Nanobody variants against an archaeal KEOPS complex subunit

Target, a KEOPS complex subunit from unclassified Candidatus Bathyarchaeota: MEMEAEILLKYANRREAEAVARAVSPDNVKVPCGLSVETKASGSKVFTTISYSGERVGTFISTIDDLLSCISVAERTFSAIKRSI

Starting nanobody (VHH): QVQLVESGGGLVQAGGSLRLSCAASGFDFDTSIMAWFRRAPGKEREFVAAIRIPYDIKYYTDSVKGRFTISRDHAKNTVSLQMNSLRPEDTAVYYCARSSDTYYIDRPSGYAYWGQGTRVTVSA

Folding the sequences together gives this model.
Amino acid sequence: MEMEAEILLKYANRREAEAVARAVSPDNVKVPCGLSVETKASGSKVFTTISYSGERVGTFISTIDDLLSCISVAERTFSAIKRSI
Amino acid sequence: QVQLVESGGGLVQAGGSLRLSCAASGFDFDTSIMAWFRRAPGKEREFVAAIRIPYDIKYYTDSVKGRFTISRDHAKNTVSLQMNSLRPEDTAVYYCARSSDTYYIDRPSGYAYWGQGTRVTVSA
Repeated sequence: MEMEAEILLKYANRREAEAVARAVSPDNVKVPCGLSVETKASGSKVFTTISYSGERVGTFISTIDDLLSCISVAERTFSAIKRSI
Repeated sequence: QVQLVESGGGLVQAGGSLRLSCAASGFDFDTSIMAWFRRAPGKEREFVAAIRIPYDIKYYTDSVKGRFTISRDHAKNTVSLQMNSLRPEDTAVYYCARSSDTYYIDRPSGYAYWGQGTRVTVSA
């Protein structure tokens, strides 16, 4: 089973986007076997791609839910929580 | 009553493009998982793409990534599938499906509501 998920986040400024991108960077997130995460910040946008190769889609979905939680924490830390997607 | 109506299918040459649309009614569009599945002749329905609302998290099977783009228009309660660089093996009936609570995004059994399907034929 091979799948990919894409998440695009838009922020008010470059500093917020870079802070969120760092929080969900592969270097700062434990990624289960069979998953890979790539995050890029460009201007005020953050683009994350999650790729999955394995038998259990549930692991993939759980990882995305964890990433959304990390994003939420980073946004609250920046004191400007807004819906961006 | 939940209703899903697909449109936009047709005949196209390989390398061409089509845009499928799914008009949705009868549910809260803000908290749903909307998906496209396809069924080629003699085969079971297979997962193509999904969008998880409200964050618009987009899921793709590997064989269509980079060629197909799923998107939504909240104001019109529609989900679309832009299909580019079409190949003969993309020939199938394409179905729109909806669920509010599945973690089995790639399985037909995870979706309670289905459209009638729209036929896509890609000629060599």

The target site pairs a strand, Met3 to Leu9, with a helical face running from Val57 to Glu75, largely hydrophobic but carrying the acidic Asp65 and Glu75. The binder's CDR2 and adjoining framework hydrogen-bond along the strand, while CDR2 and CDR3 side chains meet the helical face. Numbering is sequential along each chain, and residues below belong to the binder unless assigned to the target. Nothing is measured in a laboratory: structures and outcomes alike are computed.

1. P54V underperforms the starting design in silico. Pro54 in CDR2 has no stable target contact, yet the valine variant cannot be placed reliably. The contacts do not explain this, and the start remains the current lead.

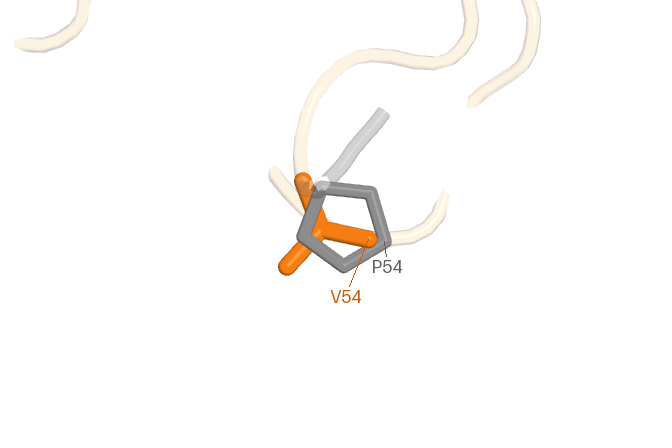
The P54V swap, old side chain gray and new orange, with no target residue (blue in other close-ups) near enough to draw. In every panel, a dashed line is a polar contact in that particular model; the description keeps to bonds found in a majority of the models.

2. D56N/I57V/K58L/T102S outperforms the start in silico and becomes the current lead. The smaller Val57 keeps isoleucine's packing on target Ile7 and Leu68 but loses target Ile64. Leu58 preserves the backbone hydrogen bond to target Glu6, which residue 56 still only grazes, and Ser102 newly brushes target Ile61 and Asp65. Elsewhere, Tyr55 gains packing on target Leu9 and Ile71, and Arg52 on target Leu68, while Tyr59 and Tyr103 loosen from target Ile61, and Tyr60 from target Glu6. CDR2 may sit better against the hydrophobic surface, but no single swap can be credited.

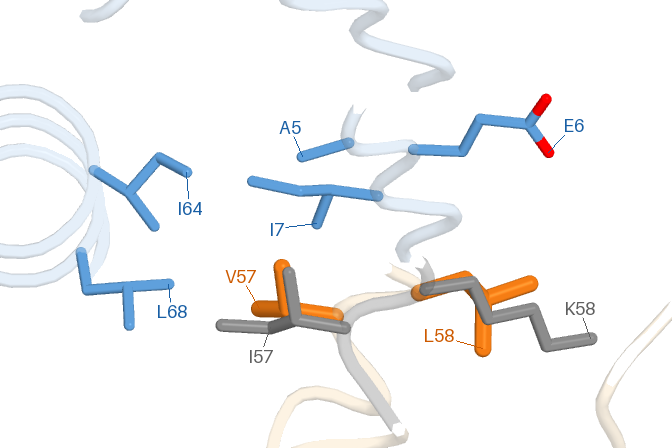
I57V and K58L beside target Glu6, Ile7, Ile64 and Leu68.

3. V57I/L58K/S102T/Y103F is expected to be a far weaker binder than the current lead and is dropped. Three swaps restore starting residues, and the fourth removes the hydroxyl of Tyr103, which only skims target Ile61. No dependable binding mode emerges, and the reversions cannot be separated from the CDR3 phenylalanine.

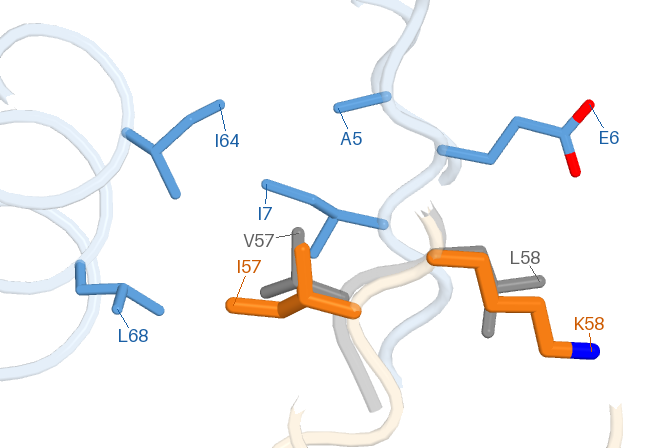
V57I and L58K with target Glu6, Ile7, Ile64 and Leu68.

4. L58N/Y59F performs about level with the current lead in silico and is not adopted. Asn58 keeps the backbone bond to target Glu6, an interaction that needs no particular side chain. Phe59 retains tyrosine's packing on target Ala5, Phe60 and Ile64 and adds target Ile61, suggesting that the ring matters more than the hydroxyl in this nonpolar patch.

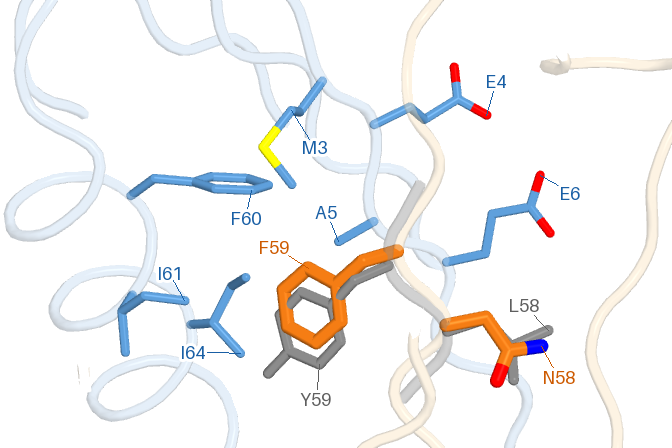
Y59F and L58N near target Ala5, Glu6, Phe60, Ile61 and Ile64.

5. T31S/Y55N/V57I/L58K is expected to reduce affinity, so the current lead stands. Thr31 in CDR1 has no lasting contact, whereas Tyr55 lies against target Leu9, Leu68, Ile71 and Glu75 and hydrogen-bonds to that glutamate. Asparagine is probably too short and polar to cover this surface, although the candidate's placement is uncertain and the two reversions may contribute.

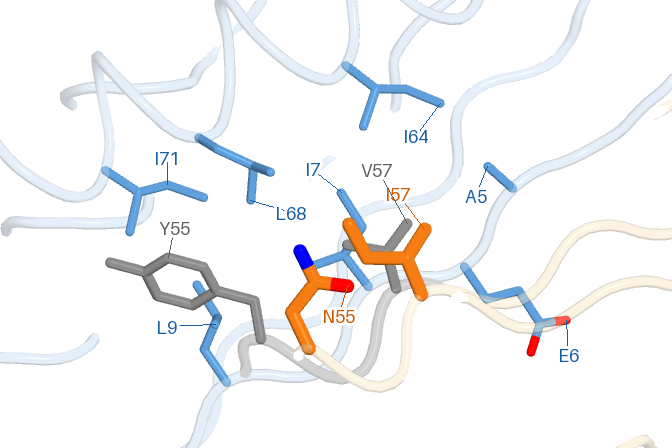
V57I and Y55N among target Ile7, Leu9, Leu68 and Ile71.

6. V57Y/L58Y/Y59G/D106I underperforms by a wide margin in silico and is discarded, with no clear bound arrangement. Glycine removes the ring covering target Ala5, Phe60 and Ile64, and Tyr57 may crowd the space beside target Ile7 and Leu68. Replacing Leu58, or Asp106 where it rests on the target's Val57, could also matter.

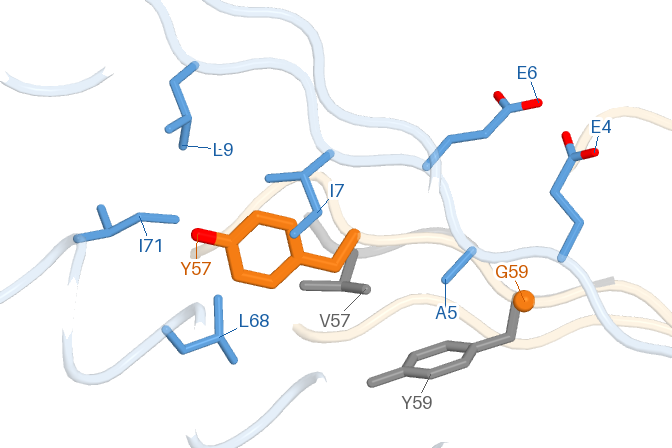
V57Y and Y59G overlaid on the earlier design's pose, with target Ala5, Ile7 and Leu68.

7. P54E is expected to hurt, and the current lead keeps its proline. Pro54 has no persistent contact to lose, and the glutamate variant has no reliable placement, so the cause is unresolved.

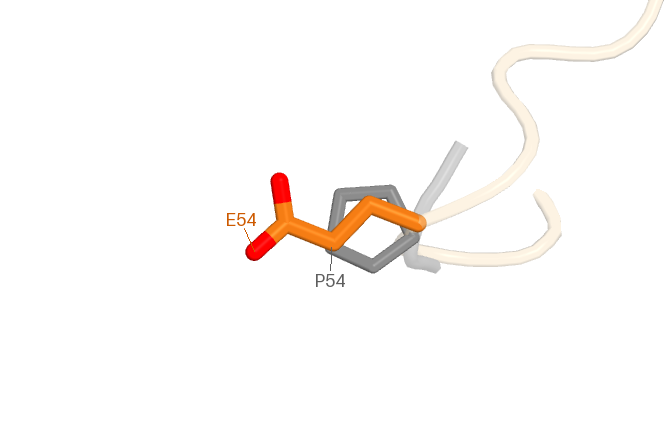
P54E, with no target residue close enough to draw.

8. R52I/Y55K is expected to reduce affinity sharply and is set aside. Isoleucine cannot reproduce the salt bridge from Arg52 to target Asp65, and lysine puts a charge where the Tyr55 ring meets target Leu9, Leu68 and Ile71. Either change could explain why no convincing complex is predicted.

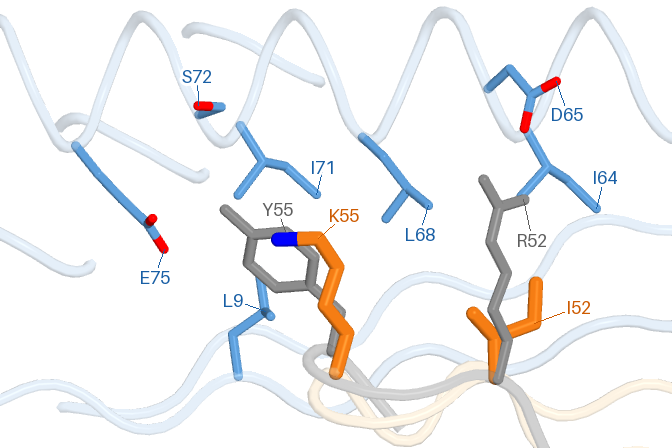
Y55K and R52I overlaid on the earlier design's pose, with target Asp65, Leu68, Ile71 and Glu75.

9. V57T alone greatly underperforms the current lead in silico. Threonine is about the size of valine but substitutes a hydroxyl for a methyl group where the side chain meets target Ile7 and Leu68. The binding mode becomes uncertain, plausibly because burying a polar group between these hydrocarbons is costly.

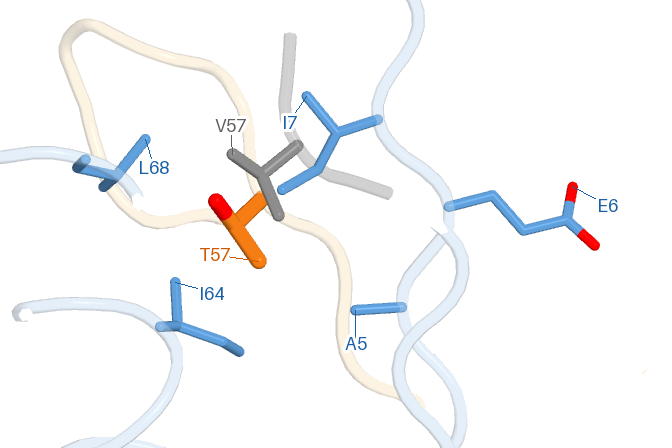
V57T next to target Ile7, Ile64 and Leu68.

10. With Y55I/L58H/Y59W/S102H, the candidate is expected to be a much weaker binder and is not kept. Ile55 cannot hydrogen-bond to target Glu75, and tryptophan may be too bulky for the Tyr59 site on target Ala5, Phe60 and Ile64. Without a trustworthy structure, the two histidines cannot be excluded as causes.

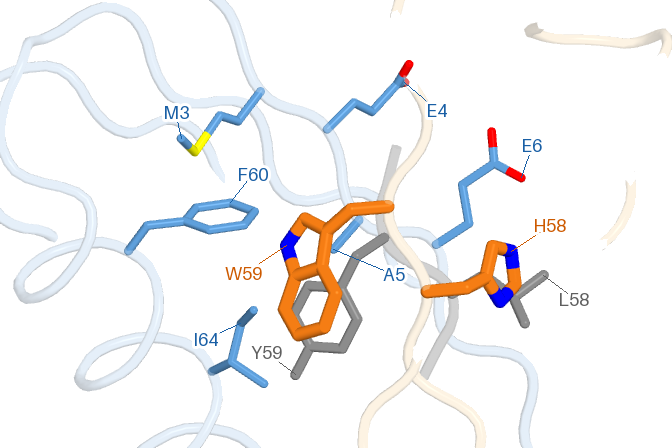
Y59W and L58H alongside target Ala5, Glu6, Phe60 and Ile64.

11. R52N/L58F/S102D/I105L is expected to hurt severely, leaving the current lead in place. Asn52 gives up the charge that pairs with target Asp65, while Asp102 may repel that same residue. The other swaps alter side chains beside target Glu6 and Ile61, and the complex is too uncertain to apportion the loss.

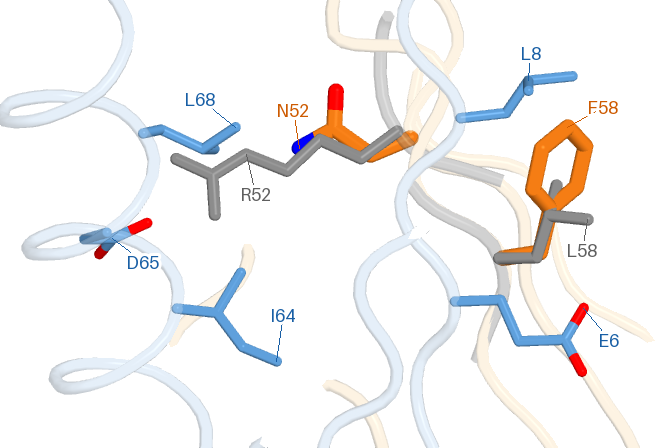
L58F and R52N with target Glu6, Leu8, Asp65 and Leu68.

12. N56W/V57F heavily underperforms in silico and is dropped. Asn56 only grazes target Glu6, but Val57 fits against target Ile7 and Leu68, where a phenyl ring may lack room. The variant has no well-defined position, and either enlargement could be responsible.

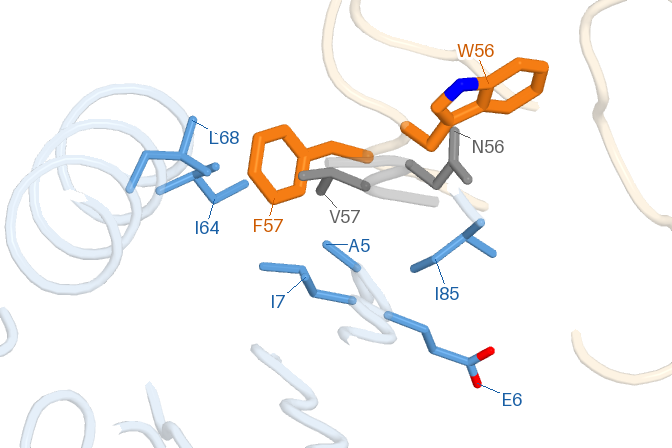
V57F and N56W near target Glu6, Ile7, Ile64 and Leu68.

13. Y55R/L58K is expected to be a far weaker binder than the current lead. Both new cations replace residues that contact glutamates, target Glu75 and Glu6 respectively, yet no credible complex results. Charge pairing apparently does not compensate for the nonpolar surface given up, perhaps chiefly the Tyr55 ring.

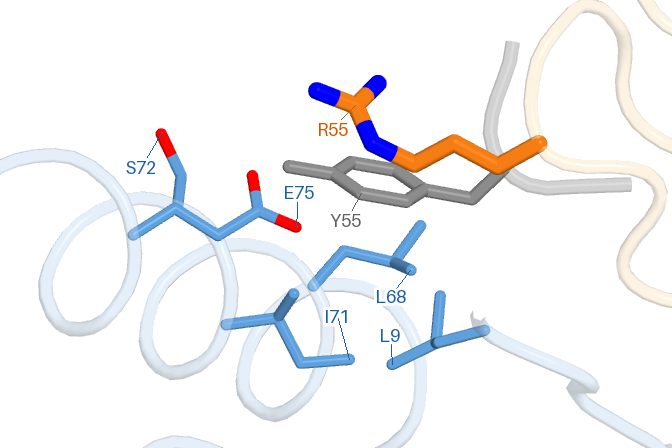
Y55R overlaid on the earlier design's pose, with target Leu9, Leu68, Ile71 and Glu75.

14. Y55I/V57K is expected to reduce affinity greatly and is discarded. Residue 55 loses its ring and the hydroxyl available to target Glu75, while Lys57 would bring a charge against target Ile7 and Leu68. Both are plausible penalties, though no reliable structure distinguishes them.

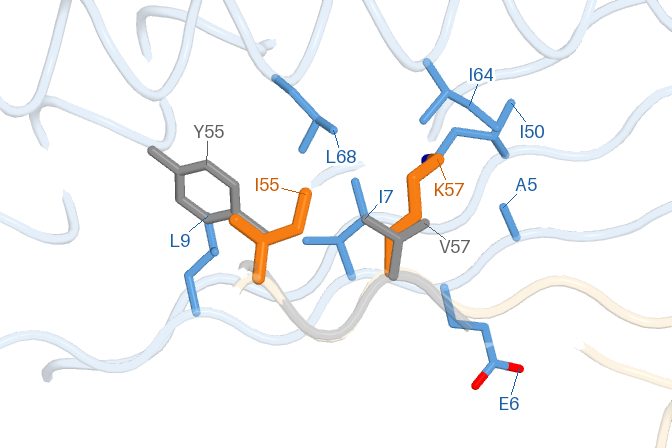
Y55I and V57K overlaid on the earlier design's pose, with target Ile7, Leu9, Ile64 and Leu68.

15. Y103R is expected to help, and this candidate becomes the current lead. Arginine, like the tyrosine before it, only brushes target Ile61, so the contacts do not explain the gain. A positive charge may suit the acidic surroundings, but no new salt bridge appears.

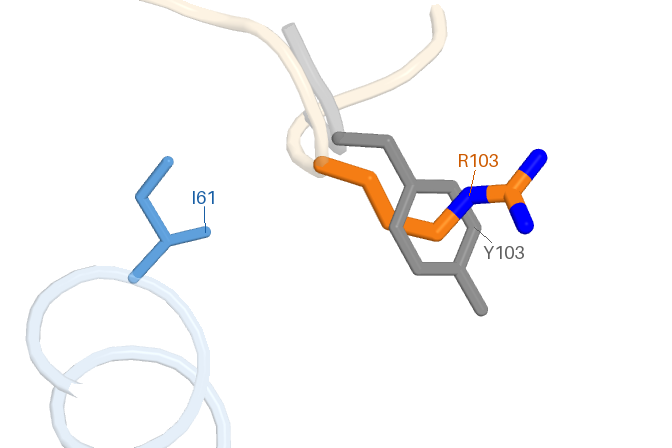
Y103R beside target Ile61.

16. P54E/D106Y is expected to enhance affinity greatly, and both swaps are carried forward. Tyr106 keeps aspartate's contacts with target Met3 and Val57 and adds target Phe60, placing a ring instead of a charge on a hydrophobic patch. Asn56 now hydrogen-bonds to the backbone of target Leu8, and Leu58 packs on that residue. Phe47, Arg52 and Tyr55 lose packing on target Met3, Leu68 and Glu75, respectively. Glu54 has no stable contact and was unfavorable alone in candidate 7, so Tyr106 is the likelier contributor, although it is never tested separately.

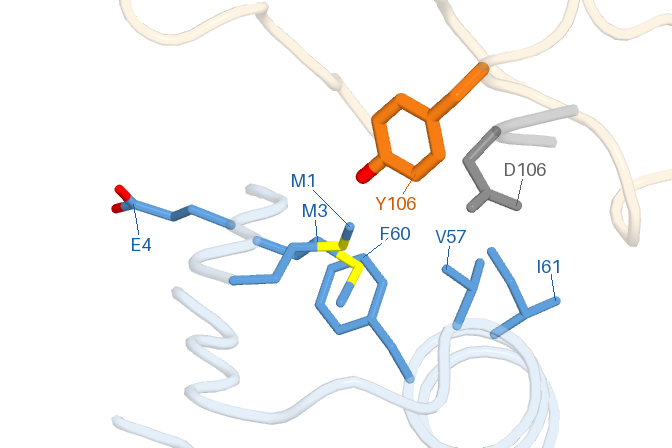
D106Y among target Met3, Val57, Phe60 and Ile61.

Candidate 16 is the best overall, carrying P54E/D56N/I57V/K58L/T102S/Y103R/D106Y. It far outperforms the start in silico, and its interface is predicted with moderate confidence.

Final sequence: QVQLVESGGGLVQAGGSLRLSCAASGFDFDTSIMAWFRRAPGKEREFVAAIRIEYNVLYYTDSVKGRFTISRDHAKNTVSLQMNSLRPEDTAVYYCARSSDSRYIYRPSGYAYWGQGTRVTVSA

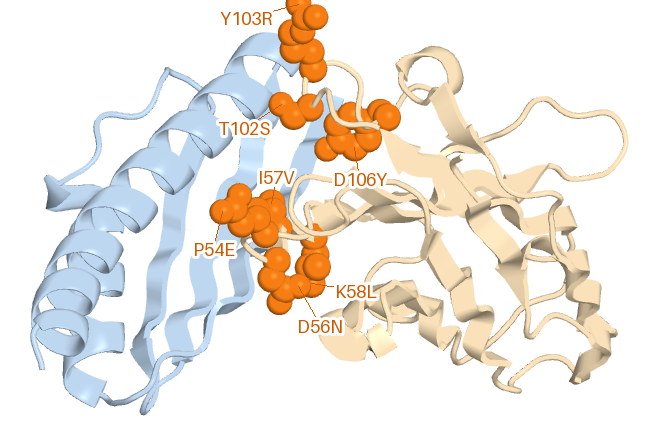
The whole final complex, with the target pale blue, the binder pale orange and side chains that differ from the start as orange spheres.

The predictions favor a binder that pairs its CDR2 backbone with the target strand, through residues 56 and 58 to target Leu8 and Glu6, and covers the neighboring hydrophobic surface. That coverage comes from a compact nonpolar Val57, tyrosine or phenylalanine at 59, Tyr55 reaching target Leu68, Ile71 and Glu75, and Tyr106 on target Met3, Val57 and Phe60. Arg52 and framework Lys65 supply salt bridges to target Asp65 and Glu4, and arginine is favored at 103 despite little contact. The clearest thing to avoid is a polar side chain at 57. On the less direct evidence of combined swaps, the predictions also disfavor aromatic bulk at 57, glycine or tryptophan at 59, and replacing Arg52 or Tyr55.